The target is an N-acetyltransferase domain-containing protein from Actinomycetes: MAADVTGREEPALHGGRRGREARRVLRGGAGGGTLIGTATLWGIDTHNRSAHIGIELLPSARGKGYGTDVVGTLCHYGFVVRSLQRLQIETLADNAAMLGSAERNGFVREGVLRSSAWVLGEFLDEVLLGLLVKDWKPDA

The starting design is a 67-residue minibinder: SSEDTLRFAIPADASGDEDRRKFRAALREALDATEELASDDDFDPDEDYVEASASRPGFRVWAILRD

Modelled complex:
């Protein structure tokens, strides 16, 4: 059952998507707040039933538990809705906030990817973390 | 190649457990709405994509599903 499209009108003089139709719904009232981040479930592999989680938060939004909440929500979505069996995160080794958000959701450090990221003129290490659905604890 | 995206807006002064509960509710509702739209009988995964949003006072989450 398609949801009604509300509040989506744009002056689409030439901005429409070619050959694809958006299905849109807005829930709740008119939005609010300031855009502070994005997250993705990417590299979805239906054969191996795995995917990657990525999160970007503005500095002003960090340290408030939102990263932990986003990771937890994507775990539920990936394991329950997309029927995946493994999720993984790669992050800079010094990204304590992301490491913490992942570990609070049960991710386990699986290795160090040496000199895998070019950042501001340096090659930095990344940490690989993984979580399997069999070890996932959705209710804390 | 496929990728599902969330974008989120929060109040400038958001903090604490109640605001986190609102955020989690908006996150879950946005993703649930994408599933409802994608389950429509006339939905064509080769031609269509889904964009949904959900809000609580001061919070809005957009979910975009692309294959």
């Amino acid at each position: 059952m398609a949801a009604d499209v509300t509040g989506r009108e744009e002056p689409a003089l030439h901005g429409g998507r070619r050959g694809r139709e958006a299905r849109r719904v807005l829930r709740g009232g008119a939005g609010g707040g300031t855009l502070i981040g994005t997250a993705t479930l990417w590299g979805i592999d239906t054969h191996n039933r795995s995917a990657h989680i990525g999160i970007e938060l503005l500095p002003s939004a960090r340290g408030k538990g939102y990263g932990t909440d986003v990771v937890g929500t994507l775990c539920h979505y990936g394991f329950v809705v997309r029927s995946l069996q493994r999720l993984q995160i790669e992050t800079l080794a010094d990204n304590a906030a992301m490491l913490g958000s992942a570990e609070r959701n049960g991710f386990v450090r699986e290795g160090v990817l040496r000199s895998s990221a070019w950042v501001l003129g340096e090659f930095l290490d990344e940490v690989l973390l993984g979580l399997l659905v069999k070890d996932w604890k959705p209710d804390a | 190649s496929s990728e599902d995206t969330l974008r989120f807006a929060i109040p400038a002064d958001a903090s604490g457990d109640e605001d986190r509960r609102k955020f989690r509710a908006a996150l879950r509702e946005a993703l649930d709405a994408t599933e409802e739209l994608a389950s429509d009988d006339d939905f064509d995964p080769d031609e269509d994509y889904v964009e949904a949003s959900a809000s609580r006072p001061g919070f809005r989450v957009w979910a975009i599903l692309r294959d």

The site has three parts. The binder's first strand pairs with the target strand running from Thr34 to Trp42. Its helix lies against the target helix bearing Tyr66, Asp69, Val70 and Tyr77. Its second strand and the preceding loop follow the arginine-rich target segment from Arg20 to Arg27.

All structures and binding changes here are computed predictions, not measurements. Mutations are always in the binder, and target residues are identified as such.

## Variant 1

With Ala9 to Gly, Leu31 to Ala and Glu35 to Ser, predicted binding comes out far weaker than for the starting design. Ala9 rested on target Gly33 and Thr34, whereas glycine only grazes that strand. Ala31 still reaches target Tyr77, but Ser35 loses target Val81, and the binder shifts. All three side chains shrink, so thinner packing is a plausible cause.

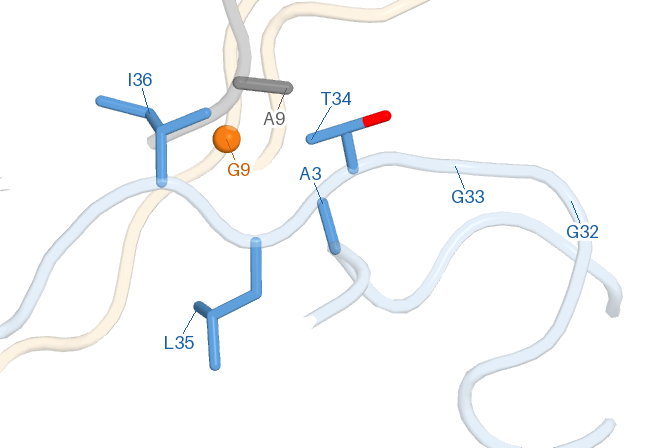
Ala9 to Gly beside target Gly33, Thr34 and Leu35, with the old side chain gray, the new orange and target residues blue. Only one of the repeated predictions is pictured each time, with dashes for its possible hydrogen bonds; the text goes by what most predictions agree on, which may be fewer bonds.

## Variant 2

Phe8 to Pro, Leu37 to Arg and Tyr49 to Thr greatly weaken predicted binding. No reliable pose emerges, so we must reason from the old contacts. Phe8 made backbone hydrogen bonds with target Ile36 and Gly37 and packed against target Leu57 and Val70. Proline lacks both the aromatic ring and the backbone NH. Arg37 may also be repelled by target Arg23 and Arg24, where leucine sat, and Tyr49 lay along that same segment.

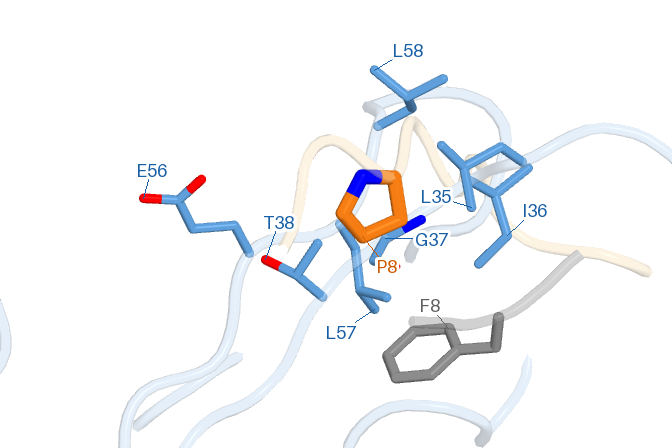
Phe8 to Pro, laid onto the earlier pose, near target Ile36, Gly37 and Leu57.

## Variant 3

The binder bearing Glu35 to Asp, Glu36 to Arg and Glu51 to Asn is expected to hold the target far less well than the starting design. Glu36 and Glu51 formed salt bridges with target Arg27 and Arg24, respectively. Both bridges vanish, as does the backbone pairing at position 51, and Asp35 only brushes target Val81 in a shifted pose. Removing negative charge beside these arginines may contribute.

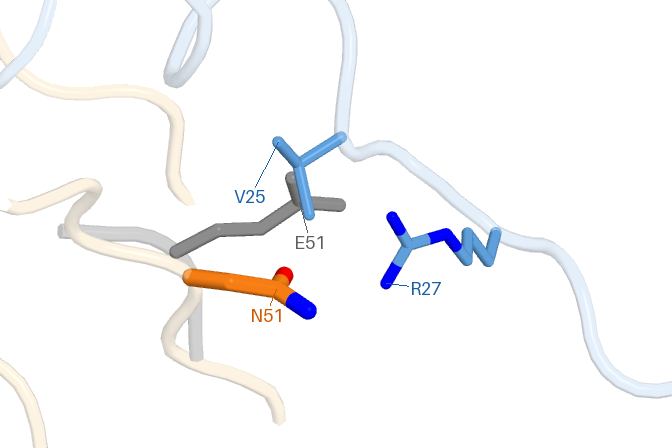
Glu51 to Asn near target Val25 and Arg27, with the old binder laid onto the new pose.

## Variant 4

The variant with Asp48 to Pro, Tyr49 to Thr and Glu51 to Val is dropped, with much weaker predicted binding. Asp48 and Glu51 formed salt bridges with target Arg23 and Arg24, while Tyr49 and Glu51 paired with that segment's backbone. None of the replacements keeps a steady contact, and the binder moves. We cannot tell which mutation is responsible.

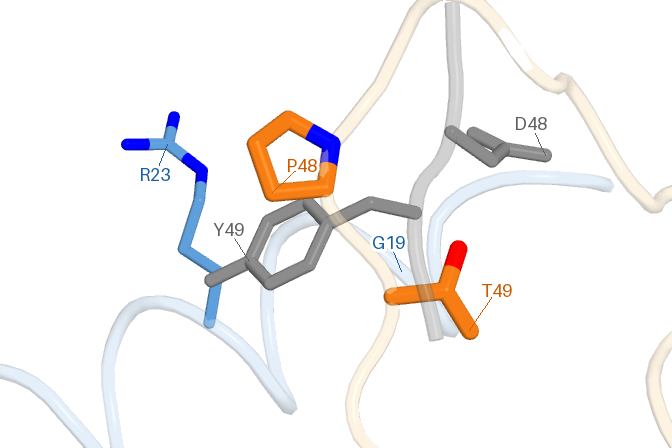
Tyr49 to Thr and Asp48 to Pro near target Gly19 and Arg23, with the old binder laid onto the new pose.

## Variant 5

Following Ile10 to Val, Ser15 to Thr and Asp19 to Tyr, predicted affinity falls sharply. The binder cannot be placed with confidence. Ile10 paired with the backbone of target Thr34 and packed against target Ile36 and Tyr66, while the other two residues only skimmed Tyr66. Valine may underfill this spot, or the new tyrosine may crowd it.

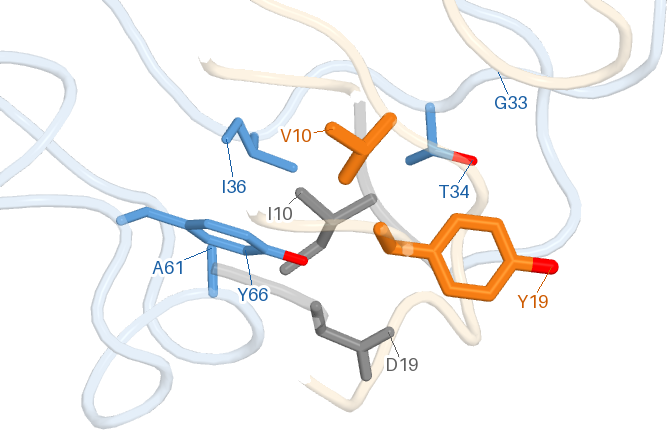
Ile10 to Val and Asp19 to Tyr near target Thr34, Ile36 and Tyr66.

## Variant 6

With Ile10 to Tyr, Arg20 to Asn and Phe23 to Trp, computed binding comes out far below that of the starting design. The pose is uncertain. All three original residues touched target Tyr66, and Arg20 also formed a salt bridge with target Asp69. Larger rings may not fit here, and asparagine cannot supply the positive charge.

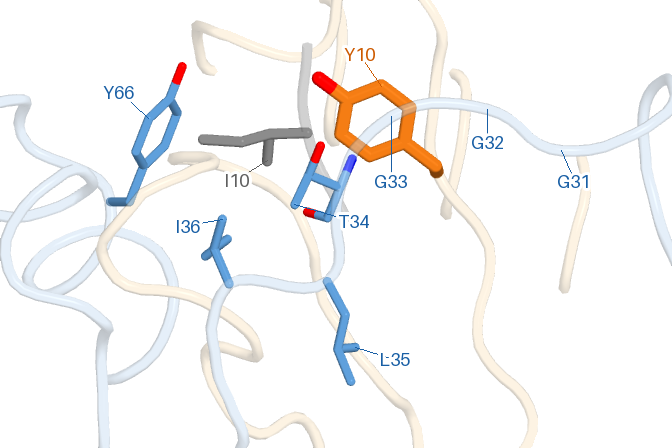
Ile10 to Tyr, laid onto the earlier pose, near target Thr34, Ile36 and Tyr66.

## Variant 7

The predicted effect of Arg20 to Gln, Ser55 to Pro and Phe59 to Lys is a large loss of binding. No dependable pose remains. Glutamine again removes the charge facing target Asp69, and proline may disrupt the backbone pairing Ser55 had with target Arg27. Phe59 hardly met the target, so any effect there may act through the binder's fold.

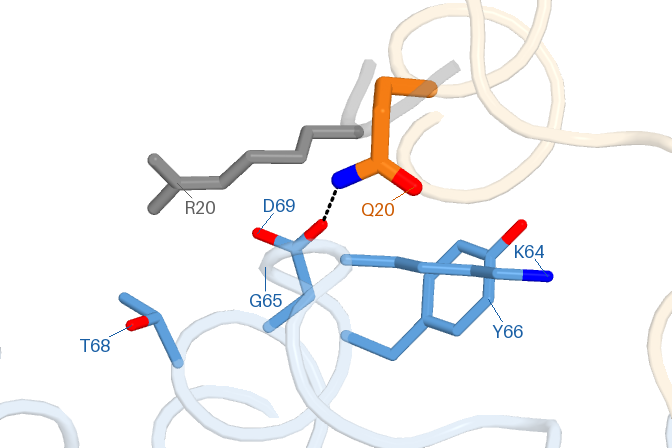
Arg20 to Gln near target Gly65, Tyr66 and Asp69.

## Variant 8

The binder bearing Ala9 to Gly, Glu35 to Asp and Asp42 to Glu is modelled to bind much worse than the starting design. Gly9 again loses its packing on target Gly33 and Thr34. Asp35 keeps target Val81, but Glu42 loses the salt bridge and hydrogen bond to target Arg23 as the binder shifts. Both variants containing Gly9 fare poorly, hinting that flexibility in this strand is costly, though neither isolates it.

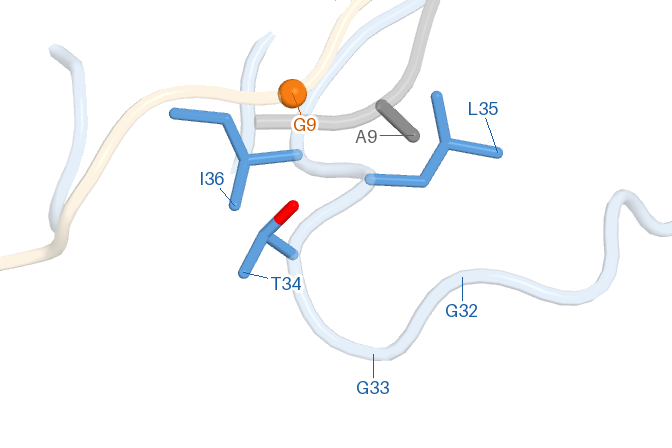
Ala9 to Gly beside target Gly33, Thr34 and Ile36.

## Variant 9

The variant with Glu3 to Ala, Leu6 to Gln and Tyr49 to Val is set aside, its predicted binding far weaker. Its placement is unresolved. Glu3 lay against target Thr40 and Trp42, and Tyr49 along target Arg20 to Ala22. Leu6 packed against target Leu74, a hydrophobic setting that probably suits a polar amide poorly.

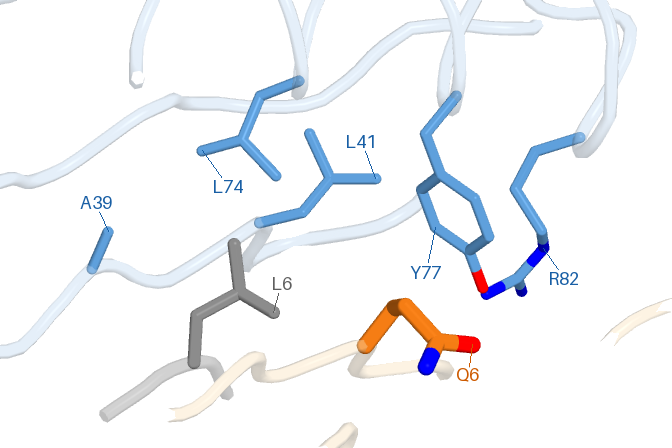
Leu6 to Gln, laid onto the earlier pose, near target Ala39, Leu74 and Tyr77.

## Variant 10

After Arg7 to Gln, Phe8 to Met and Ser55 to Leu, expected affinity decreases steeply. There is no trustworthy pose to inspect. Arg7 leaned on target Thr38, and Ser55 hydrogen-bonded to the backbone of target Arg27. Leucine has no hydroxyl to offer, and flexible methionine may not replace the flat ring of Phe8 against target Ile36, Leu57 and Val70.

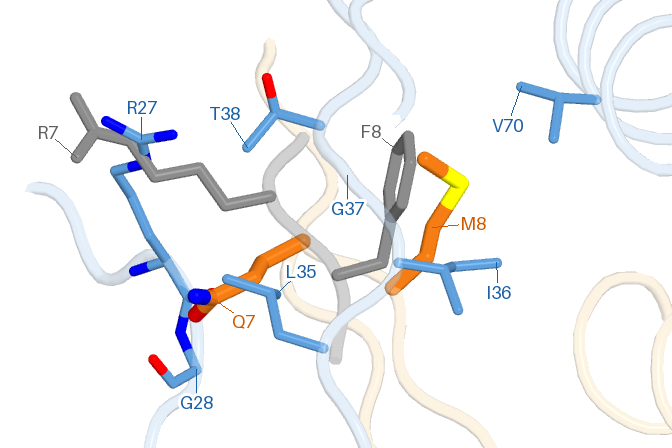
Phe8 to Met and Arg7 to Gln near target Ile36, Thr38 and Val70.

## Variant 11

With Phe23 to Ile, Tyr49 to Pro and Ala52 to Gly, predicted binding comes out much weaker than for the starting design. The binder has no convincing position. Phe23 covered target Tyr66, Asp69 and Val70, a surface isoleucine may not span. Proline and glycine both tend to destabilize strands, so the pairing of Tyr49 with target Glu21 and Arg23 may suffer too.

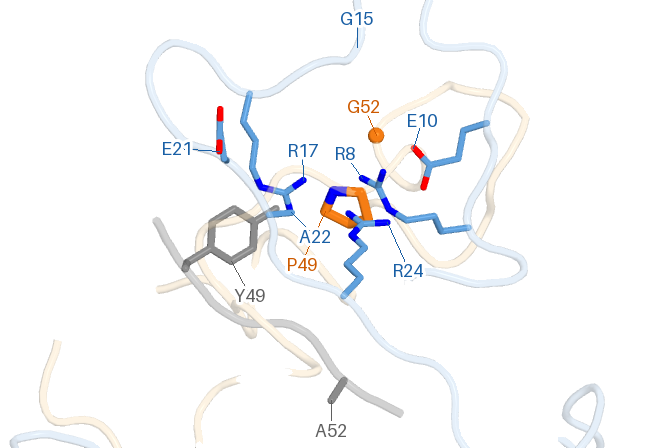
Tyr49 to Pro and Ala52 to Gly, laid onto the earlier pose, near target Glu21, Ala22 and Arg24.

## Variant 12

Glu3 to Ser, Asp4 to Thr and Tyr49 to Val strengthen predicted binding, and all three are carried forward in the best design so far. Ser3 keeps contact with target Trp42. Thr4 preserves the backbone pairing with target Leu41 and the hydrogen bond to target Tyr77, and trades a salt bridge with target Arg82 for a hydrogen bond. Val49 retains only backbone pairing with target Glu21. Elsewhere, binder Thr5 and Glu35 gain hydrogen bonds to target Thr40 and Tyr77, respectively.

Threonine favors strands more than aspartate does, which may steady the pairing, but no mutation can be credited alone. Since Val49 is tolerated here, Gln6 becomes the likelier cause of the loss in variant 9.

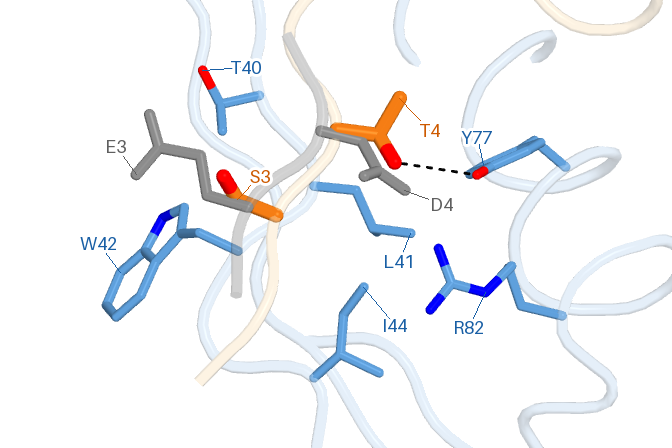
Asp4 to Thr and Glu3 to Ser near target Leu41, Trp42, Tyr77 and Arg82.

## Variant 13

The binder bearing Thr5 to Val, Phe8 to Ser and Ala14 to Val is predicted to bind far worse than the best design so far. No pose is well supported. Val5 lacks the hydroxyl that bonded to target Thr40, while Ala14 had been only a marginal contact. Small, polar Ser8 probably leaves the hydrophobic patch at target Ile36, Leu57 and Val70 unfilled.

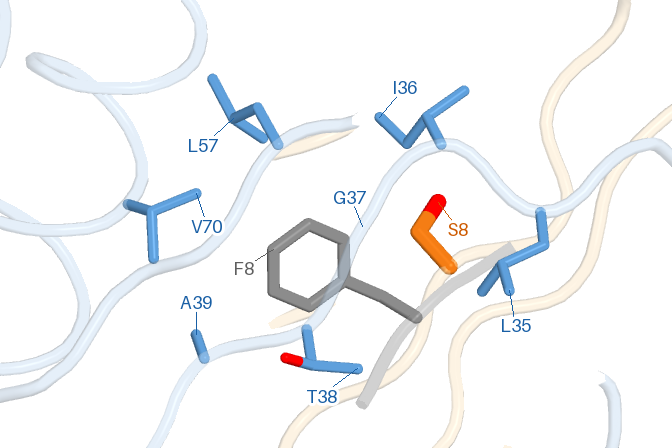
Phe8 to Ser near target Ile36, Leu57 and Val70.

## Variant 14

The variant with Leu6 to Phe, Asp48 to Tyr and Gly58 to His is discarded, with computed binding greatly reduced. The model cannot settle on a pose. Asp48 and Gly58 scarcely touched the target, whereas Leu6 paired with target Ala39 and packed against target Leu74. A rigid ring may crowd that space, although replacing a loop glycine could also strain the binder.

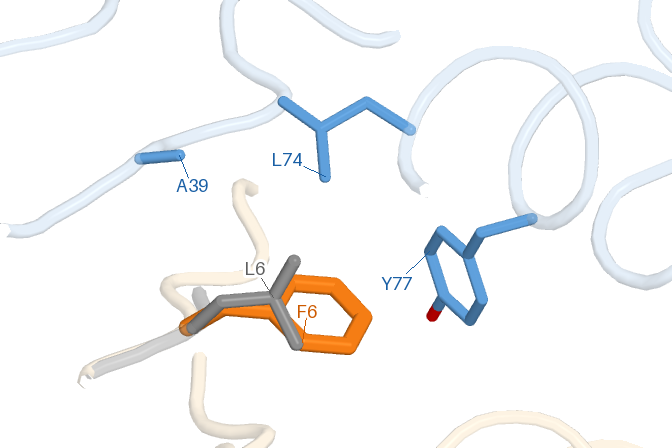
Leu6 to Phe near target Ala39, Leu74 and Tyr77.

## Variant 15

Following Thr4 to Leu, Thr5 to His and Glu47 to His, predicted affinity is roughly maintained, and the best design so far stays unchanged. Leu4 keeps the pairing with target Leu41 and the packing on target Tyr77 but loses its side-chain hydrogen bonds. His5 packs against target Thr40 instead of bonding to it, and His47 stays peripheral. Those hydrogen bonds thus seem replaceable while pairing and packing persist.

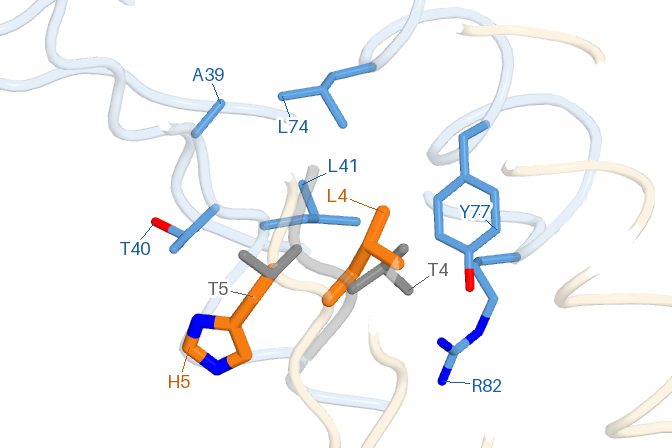
Thr4 to Leu and Thr5 to His near target Thr40, Leu41 and Tyr77.

## Variant 16

With Ser2 to Thr, Leu6 to Trp and Glu29 to Arg, modelled binding comes out far weaker than for the best design so far. Thr2 gains backbone bonds with target Gly43 and Ile44, while Arg29 loses a faint contact with target Arg27. Trp6 still pairs with target Ala39 but packs against target Leu41 and Tyr77 instead of Leu74. The binder shifts, and its Thr4 loses target Tyr77 and Arg82, suggesting that the bulky indole displaces its neighbor.

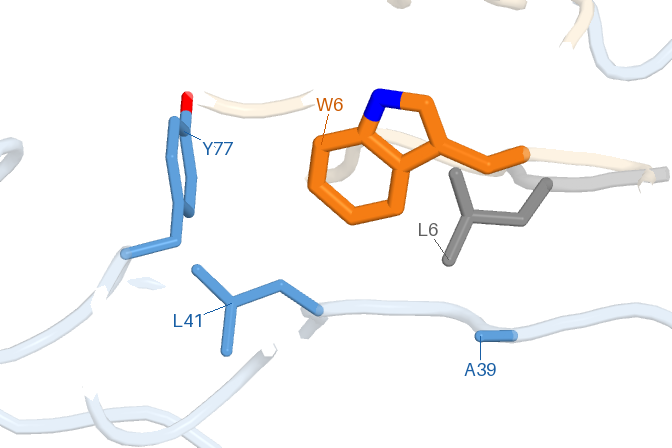
Leu6 to Trp near target Ala39, Leu41 and Tyr77, with the old binder laid onto the new pose.

## Variant 17

Glu47 to Asp, Asp48 to Pro and Val50 to Tyr strengthen predicted binding over the best design so far, and all three are kept. The contacts do not explain the gain. Positions 47 and 48 barely reach the target before or after, position 50 has no steady contact, and binder Thr4 loses its hydrogen bond to target Arg82. Proline may stiffen the loop, but it also appeared in variant 4, so any benefit would depend on context.

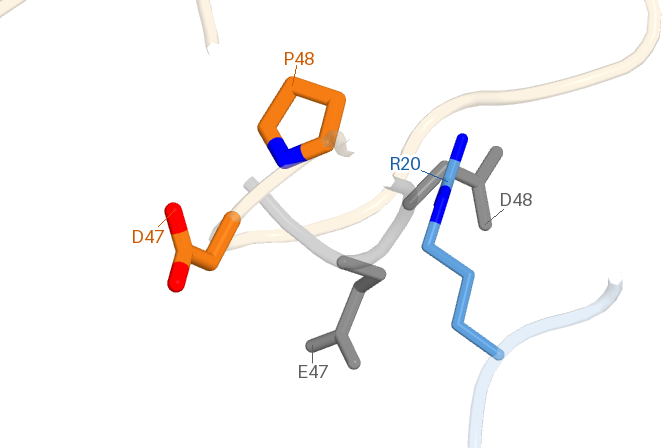
Glu47 to Asp and Asp48 to Pro near target Arg20, with the old binder laid onto the new pose.

## What the target wants

The best design overall combines the mutations of variants 12 and 17 and is predicted to bind far better than the start: SSSTTLRFAIPADASGDEDRRKFRAALREALDATEELASDDDFDPDDPVYEASASRPGFRVWAILRD

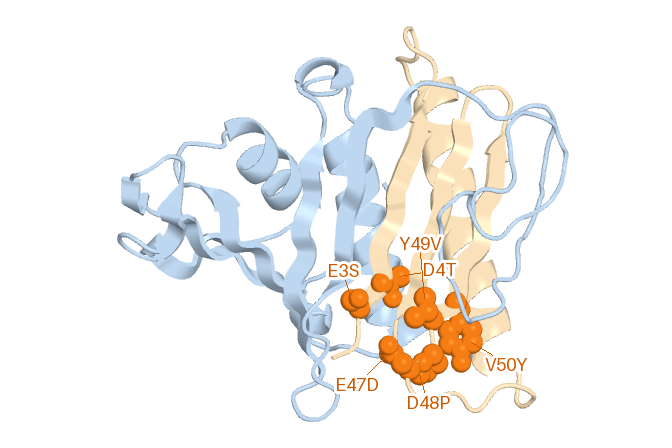
The final complex, with the target pale blue, the binder pale orange and side chains that differ from the start as orange spheres.

The predictions favor a first strand that pairs with the target backbone through binder positions 4, 6, 8 and 10. Its hydrophobic side chains are Leu6 against target Leu74, Phe8 against target Ile36, Leu57 and Val70, and Ile10 against target Ile36 and Tyr66. Every variant altering one of these three does far worse, though always alongside other mutations. Positions 4 and 5 are more permissive, accepting threonines or a leucine and histidine pair.

On the binder's helix, the favored arrangement has aromatic Phe23 over target Tyr66 and Val70, hydrophobic Leu27 and Leu31 along target Thr73 and Tyr77, and positively charged Arg20 and Arg24 facing target Asp69. Glu35 adds a hydrogen bond to target Tyr77. The second strand has no firm target contacts in the final model, so its early pairing with the arginine-rich segment appears dispensable, even though several variants that disturb it do poorly.

The predictions argue against proline or glycine in the first strand, polar or bulky replacements for Leu6, loss of the Phe8 ring, resizing Ile10 or Phe23, and removing the charge of Arg20.